# Substitutions in a minibinder against a Brachyspira acetyltransferase

The starting design is a 93-residue helical minibinder that rests mainly by its fourth helix against an acetyltransferase from Brachyspira. All structures and changes in binding described here are computed, not measured.

Target sequence: MTIYETKNRDDELIDKLYIIWEKSVRATHLFLKEDDIINISKYVKKYLIEIKHLIIAEMENNIVGFMGIENKKLEMLFLDPEVIGNGIGRKLIQYAAYNYNIEEVSVNEQNTNAYNFYKHIGFEDYKRDEYDELGNNFPIIYMKLKNL

Starting design: LRFTAEEIVEMRAEFVAARVEDPEERERLFRALKAAFRDAAFTREELEEVARRHRPGLDIEGEDFDRYAAVLREAVFSVFRYLAREAGGGAQQ

A model of the two together, with the target as the first chain:
């Protein structure tokens, strides 16, 4: 397995990463409609084009996951659903902590699976907002990396 | 998703703009934010275009522009983060 930061984000790469994002979304959101995916696709692709650091995980010359980092914050982490449970997420975070001094992540309080994953990795809660980025009462937990 | 992409954009724009006390400046910022989201404006050049339309007297090379552009960029970035976090499964080990 190879993990590296890409510096060349051509259309082919962006399309491959978007497919992983889409597969992940479809595997975790039972009621997500095709129109919803289409409506957000340009925002996701723009995010992939513009995020400061874009980290790729490959297995046997296939992209299996990626991670986005900006300002020492893990902004996104997506794995092909077929490789979840193989420790790739942990290896990506370890790579990021070593190379980019990742300090924090944020997660919705209601997303207990992601929260528990970050706790297991070594993040600890340090701040909670009662409202999300849209002003809705979906609390956000901010976590700092204490151990690696 | 609980909301459409357009609803998410509008809610974020309203949330950010509501922090401005002056009603005229709040409305101007709300319109600029909606335009930035609609155009997916993120780079300095893209944000300059939004600023030209919605704050035409603002000096693009001044510190006031830098603060304005930072607000727009953070708002756009936060919607992108929201969509990735809420729509994607995240890192399930």
């Amino acid at each position: 397995m190879t993990i590296y930061e890409t510096k060349n984000r051509d259309d082919e790469l962006i399309d491959k990463l978007y497919i992983i994002w889409e597969k992940s979304v479809r595997a975790t959101h039972l009621f997500l409609k095709e129109d919803d995916i289409i409506n957000i696709s340009k925002y996701v692709k723009k995010y992939l084009i513009e995020i400061k650091h874009l980290i790729i995980a490959e297995m046997e010359n296939n992209i299996v996951g990626f991670m986005g980092i900006e300002n020492k914050k893990l902004e996104m982490l997506f794995l092909d659903p077929e490789v979840i449970g193989n420790g790739i997420g942990r290896k990506l975070i370890q790579y990021a902590a070593y190379n980019y001094n990742i300090e924090e992540v944020s997660v919705n309080e209601q997303n207990t699976n992601a929260y528990n994953f970050y706790k297991h990795i070594g993040f600890e809660d340090y701040k909670r907002d009662e409202y999300d980025e849209l002003g809705n009462n979906f609390p956000i937990i901010y976590m700092k990396l204490k151990n690696l | 998703l609980r909301f459409t992409a357009e609803e998410i954009v509008e809610m974020r724009a309203e949330f950010v703009a509501a922090r401005v006390e002056d009603p005229e400046e709040r409305e101007r910022l709300f319109r600029a934010l909606k335009a930035a989201f609609r155009d997916a404006a993120f780079t300095r050049e893209e944000l300059e275009e939004v600023a030209r339309r919605h704050r035409p007297g603002l000096d693009i090379e001044g510190e006031d522009f830098d603060r304005y552009a930072a607000v727009l960029r953070e708002a756009v970035f936060s919607v992108f983060r929201y969509l990735a976090r809420e729509a994607g499964g995240g890192a399930q080990q």

Along binder helix 4, F77, F80, L83, A84 and A87 meet a largely nonpolar surface that includes target W21, I40, Y43 and Y47, while binder R81 and R85 form salt bridges with target E133. Helix 1 covers the target loop from E133 to G135, and the C-terminal tail reaches target F117.

## 1. A91E

A91E yields a binder predicted to grip the target about as firmly as the starting design. In the tail, alanine lies against target F117, whereas glutamate lies against target I84. Binder F3 gains a contact with target L134, while binder F80 and L83 lose theirs with target K46 and Y43, respectively. These shifts may offset one another, and the substitution is not kept.

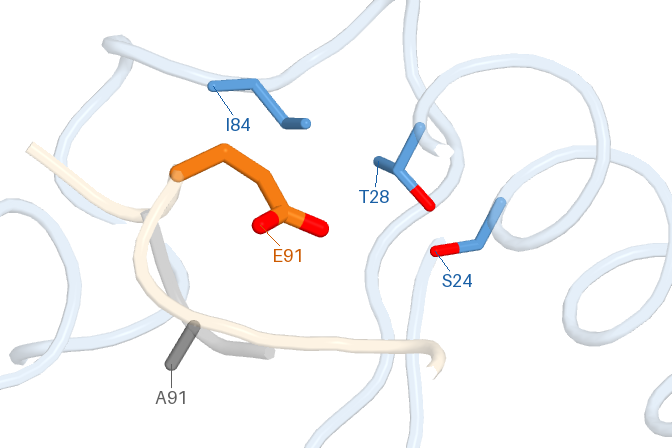
A91E near target S24, T28 and I84, with the old binder laid onto the new pose, the old side chain gray, the new one orange and target residues blue. The close-ups each come from a single predicted structure, whose polar contacts are dashed; the text goes by what most predictions agree on, which may be fewer bonds.

## 2. F77Y

The F77Y change seems to hurt predicted binding. On helix 4, the phenylalanine sits against target Y47, E70 and E75. Tyrosine adds only a hydroxyl, which may be hard to accommodate there, but the variant cannot be placed reliably enough to tell.

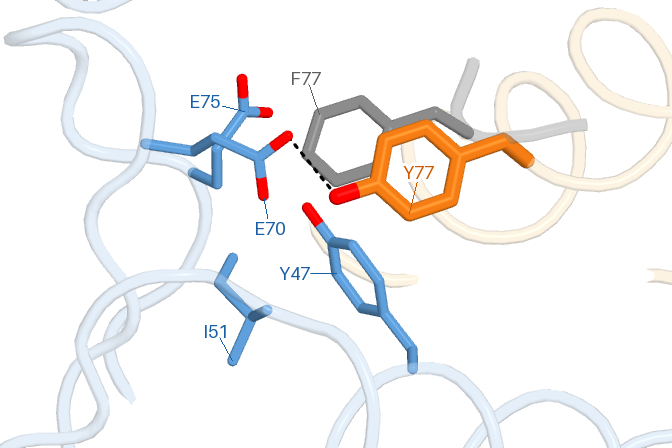
F77Y with target Y47, I51, E70 and E75.

## 3. R85Y

Our model suggests that R85Y hinders recognition of the target. This helix 4 arginine hydrogen-bonds to target N108 and pairs with target E133. The position of the tyrosine is uncertain, but a neutral ring cannot replace the salt bridge, a plausible source of the loss.

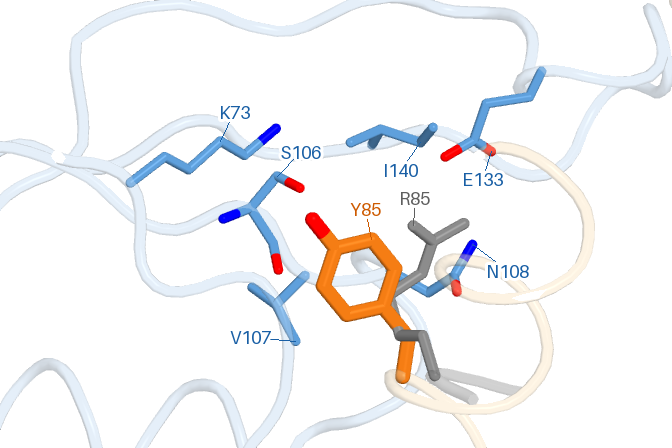
R85Y laid onto the earlier design's pose, with target N108, E133 and I140.

## 4. R12M

With R12M, the binder is expected to hold the target less firmly than the starting design does. From helix 1, the arginine donates a hydrogen bond to the backbone of target E133. No dependable pose emerges for the variant, although the lack of a side-chain donor in methionine suggests that this bond matters.

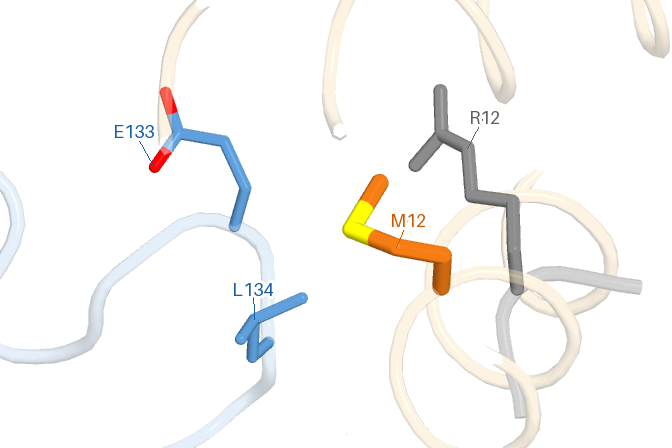
R12M beside target E133 and L134.

## 5. A91W

The A91W change appears to weaken computed binding. It replaces the small tail residue touching target F117 with a bulky indole, whose contacts remain unresolved. Since glutamate is tolerated here, the difficulty may lie in the size and rigidity of tryptophan.

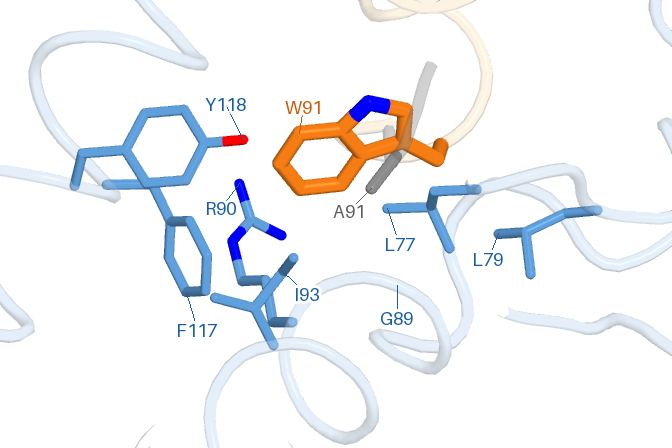
A91W among target L77, L79, F117 and Y118.

## 6. M11W

The prediction is that M11W impairs recognition. Binder M11, on helix 1, shares target L134 with binder I8, F15 and Y82. A flexible methionine may fit this cluster more easily than a broad ring, though the variant's structure is too uncertain to show crowding.

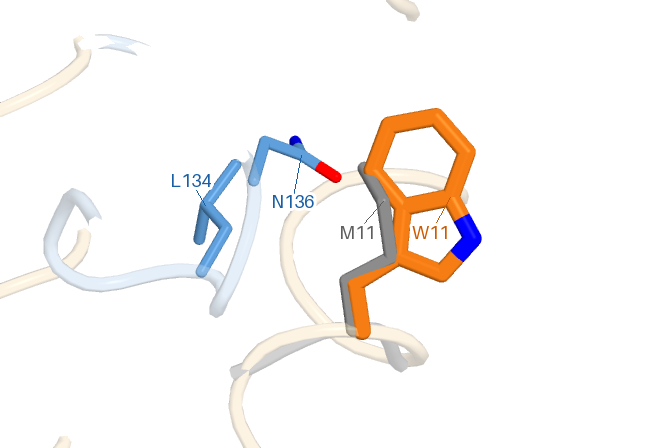
M11W laid onto the earlier design's pose, beside target L134 and N136.

## 7. R2Y

R2Y gives a looser predicted grip than that of the starting design. In the N-terminal loop, the arginine leans on target F138. Tyrosine could in principle also pair with that ring, but it has no trustworthy placement, and the contacts do not explain the loss.

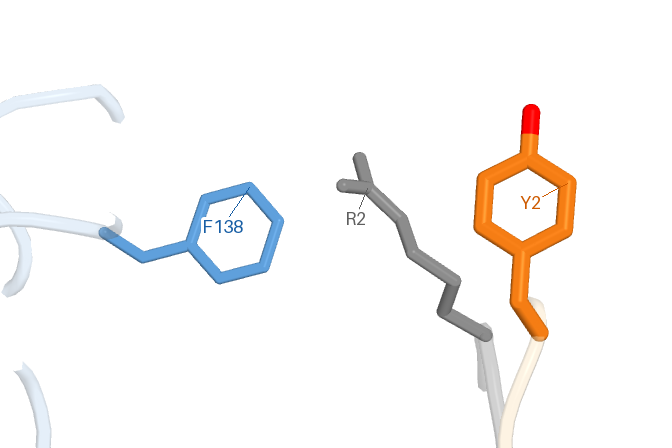
R2Y laid onto the earlier design's pose, next to target F138.

## 8. R85K

The R85K change seems to hurt modelled binding. Lysine keeps the positive charge on helix 4 but is shorter and lacks the branched guanidinium group. Its contacts cannot be assigned; the likely inference is that engaging target N108 and E133 together takes more than charge.

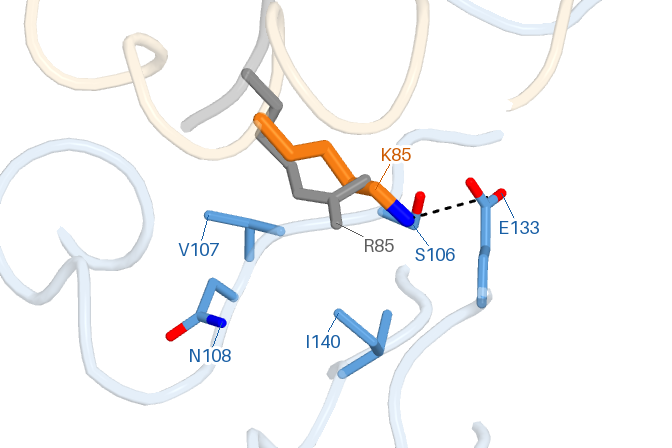
R85K with target S106, V107, N108, E133 and I140.

## 9. R85Q

Our model suggests that R85Q weakens recognition. Glutamine could hydrogen-bond to target N108 but cannot form the salt bridge to target E133, and its actual arrangement is unsettled. Taken with lysine, it suggests that the site favors arginine's combination of reach, charge and hydrogen bonding.

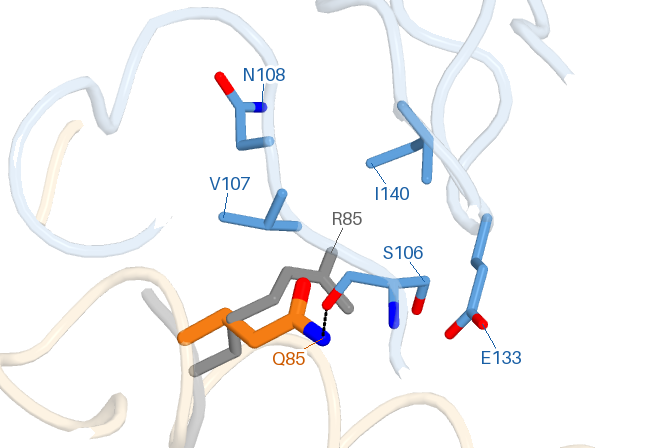
R85Q near target N108, E133 and I140.

## 10. Q93N

Q93N yields a binder computed to grip about as firmly as the starting design, which remains the best design so far. The shorter terminal residue still touches target F117 but loses a backbone hydrogen bond to target G85. Binder F37, F42 and S78 gain contacts while binder F80 and L83 lose some, perhaps an even exchange.

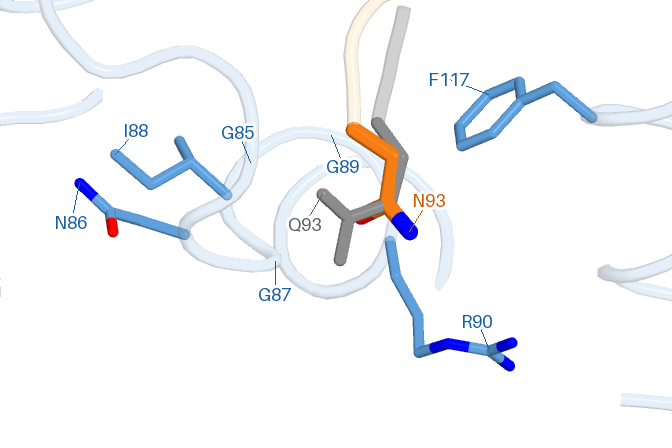
Q93N with target G85, N86, G87 and F117.

## 11. F80N

The F80N change appears to damage predicted binding severely. The phenylalanine projects from helix 4 onto target Y43, K46 and Y47, which line one face of a helix. The variant has no reliable bound structure, but a small polar amide probably cannot cover this surface as the ring does.

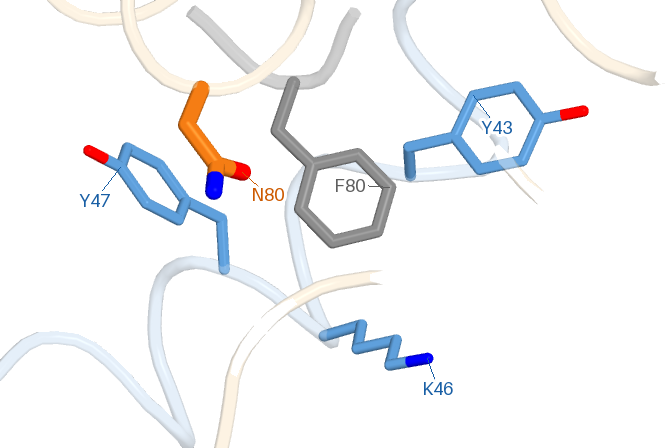
F80N facing target Y43, K46 and Y47.

## 12. A84M

Our model suggests that A84M enhances recognition of the target. Alanine at this helix 4 position touches only target Y47. Methionine keeps that contact and extends to target V44, M76 and F78, apparently filling a hydrophobic recess beyond the reach of a methyl group. This variant becomes the best design so far.

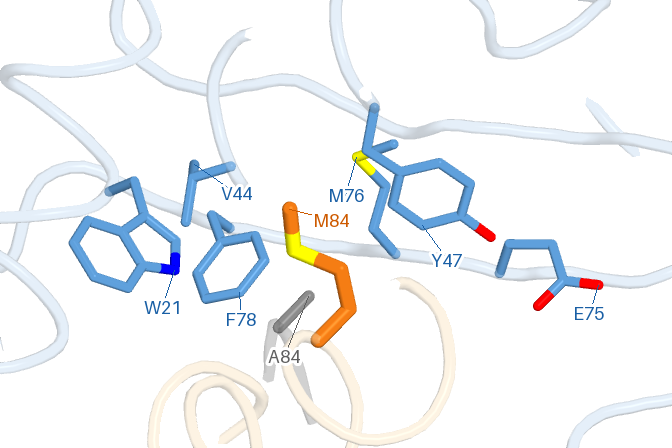
A84M among target V44, Y47, M76 and F78.

## 13. A87L

A87L yields a binder predicted to grip far more firmly than the A84M design. Near the end of helix 4, alanine touches target W21, whereas leucine reaches target V25 and H29. The backbone of binder E86 also gains a hydrogen bond to target H29, and binder R12 settles against target E133. Greater nonpolar burial and a better-seated helix end may both contribute. A84M+A87L is carried forward.

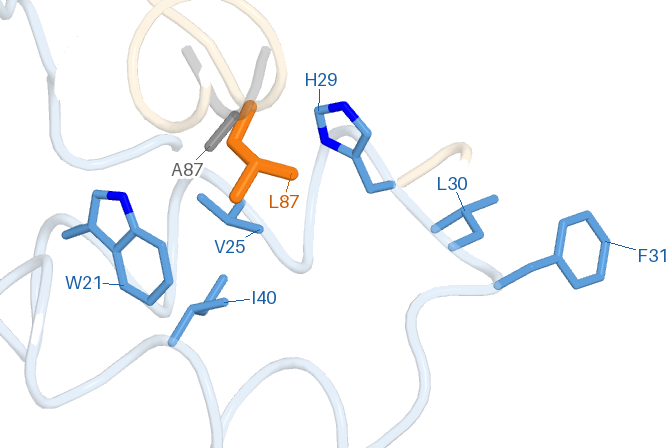
A87L with target W21, V25 and H29.

## 14. G89L

The G89L change seems to hurt predicted binding relative to A84M+A87L. The tail glycine only grazes target L77, A114 and Y118, and leucine merely brushes target L77 and N111. Meanwhile, binder F15 loses contact with target E133, and binder L83 with target Y43. Leucine may restrict the backbone just beyond helix 4 while burying little in return.

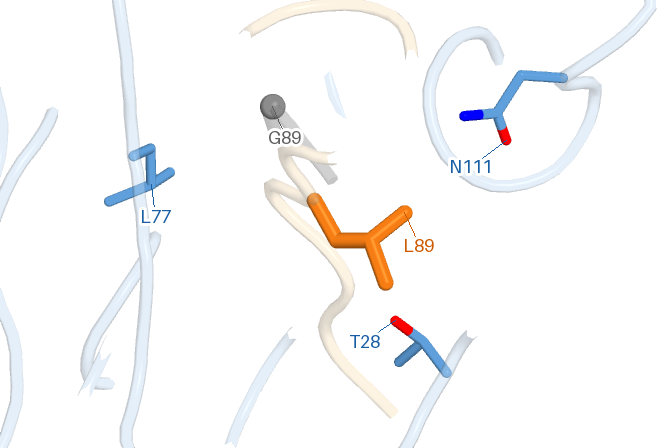
G89L near target T28, L77 and N111.

## 15. F37I

The calculation suggests that F37I leaves recognition essentially unchanged. This helix 2 residue hydrogen-bonds to target Y43 through its backbone, and isoleucine does the same, which may explain the tolerance. Binder R12 loses its packing against target E133 at no evident cost. The substitution is not kept.

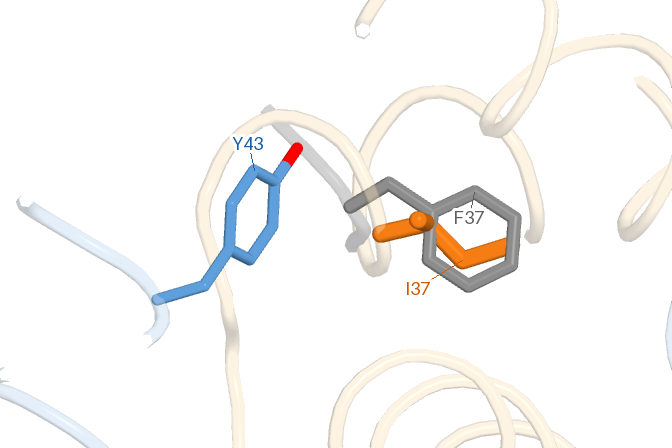
F37I beside target Y43.

## 16. Q93D

With Q93D, the expected grip is about as firm as that of the best design so far. The terminal residue trades contact with target F117 for a backbone-to-backbone hydrogen bond with target G87, and binder F77 parts from target E75. As with asparagine, the tail seems to have comparable alternative arrangements. Glutamine is retained.

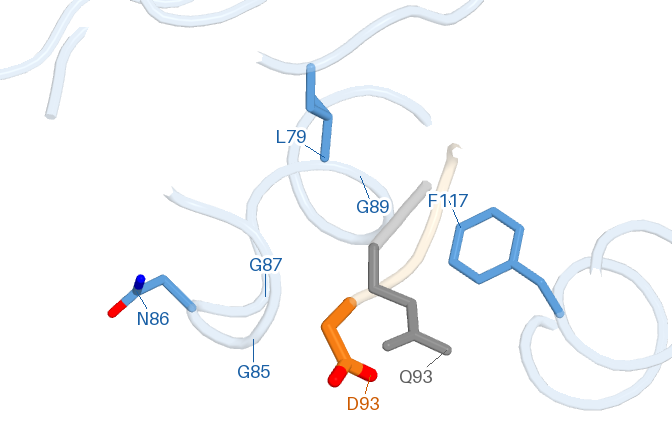
Q93D with target G85, N86, G87 and F117.

## 17. R85V

The R85V change seems to hurt modelled binding greatly. In the best design so far, the arginine lies along target V107, N108 and I140, with its hydrogen bond to N108 and salt bridge to E133 intact. Valine cannot be positioned with confidence, but its side chain can make neither polar interaction, and its beta branching may also disfavor helix 4.

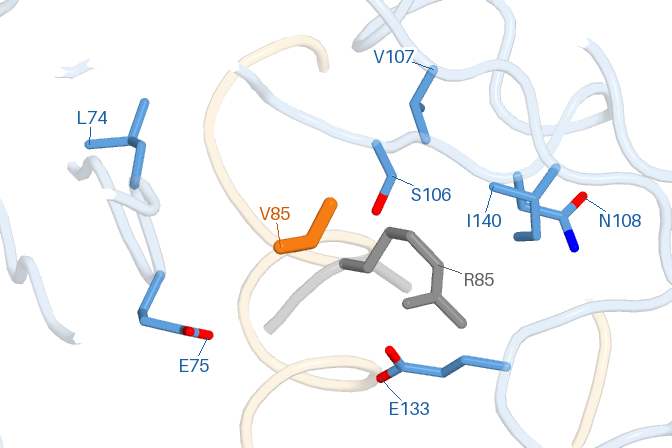
R85V among target V107, N108, E133 and I140.

## 18. F42V

Our model suggests that F42V greatly enhances recognition compared with A84M+A87L, and it is kept. In the loop before helix 3, both side chains touch target E50, so the local contact does not explain the gain. Elsewhere, binder V9 meets target Y43, binder F77 shifts from target E70 and E75 to E50, and binder R81 gains contact with target Y47 while losing its salt bridge to target E75. The smaller side chain may let the binder settle more favorably against the target helix.

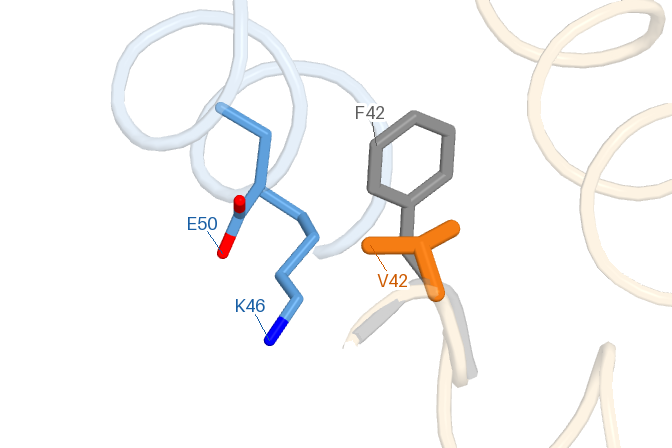
F42V beside target K46 and E50.

## The final design and what the target favors

The best design overall is F42V+A84M+A87L, which has a confidently modelled interface and is predicted to bind far better than the starting design.

Final sequence: LRFTAEEIVEMRAEFVAARVEDPEERERLFRALKAAFRDAAVTREELEEVARRHRPGLDIEGEDFDRYAAVLREAVFSVFRYLMRELGGGAQQ

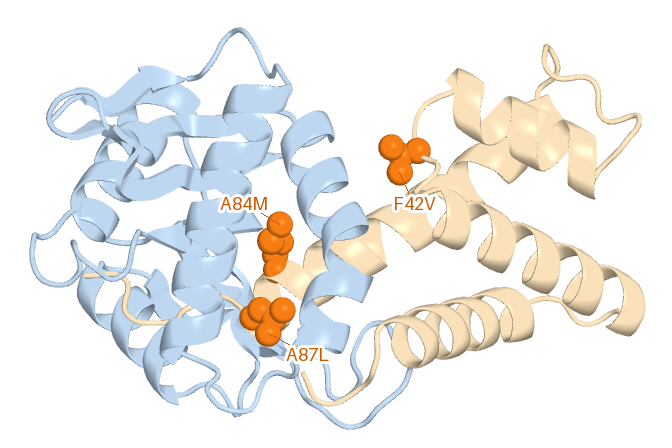
The final complex, with the target pale blue, the binder pale orange and the side chains introduced by F42V+A84M+A87L as orange spheres.

The predictions favor an interface carried by binder helix 4, with phenylalanines at 77 and 80 around target Y47, methionine at 84 reaching target V44, M76 and F78, and leucine at 87 against target W21, V25 and H29. At binder position 85, facing target N108 and E133, they prefer arginine to lysine, glutamine, tyrosine or valine. Away from this helix, they favor binder M11 and R12 on the target's E133–L134 loop, binder R2 beside target F138, and the compact valine at binder position 42.

Added hydrophobic bulk is favored where it appears to fill a nonpolar recess, and the predictions argue against tryptophan at binder 11 or 91, leucine at 89, and more polar side chains at 77 or 80. Binder positions 37, 91 and 93 accept some substitutions, but none of those tried improves predicted binding.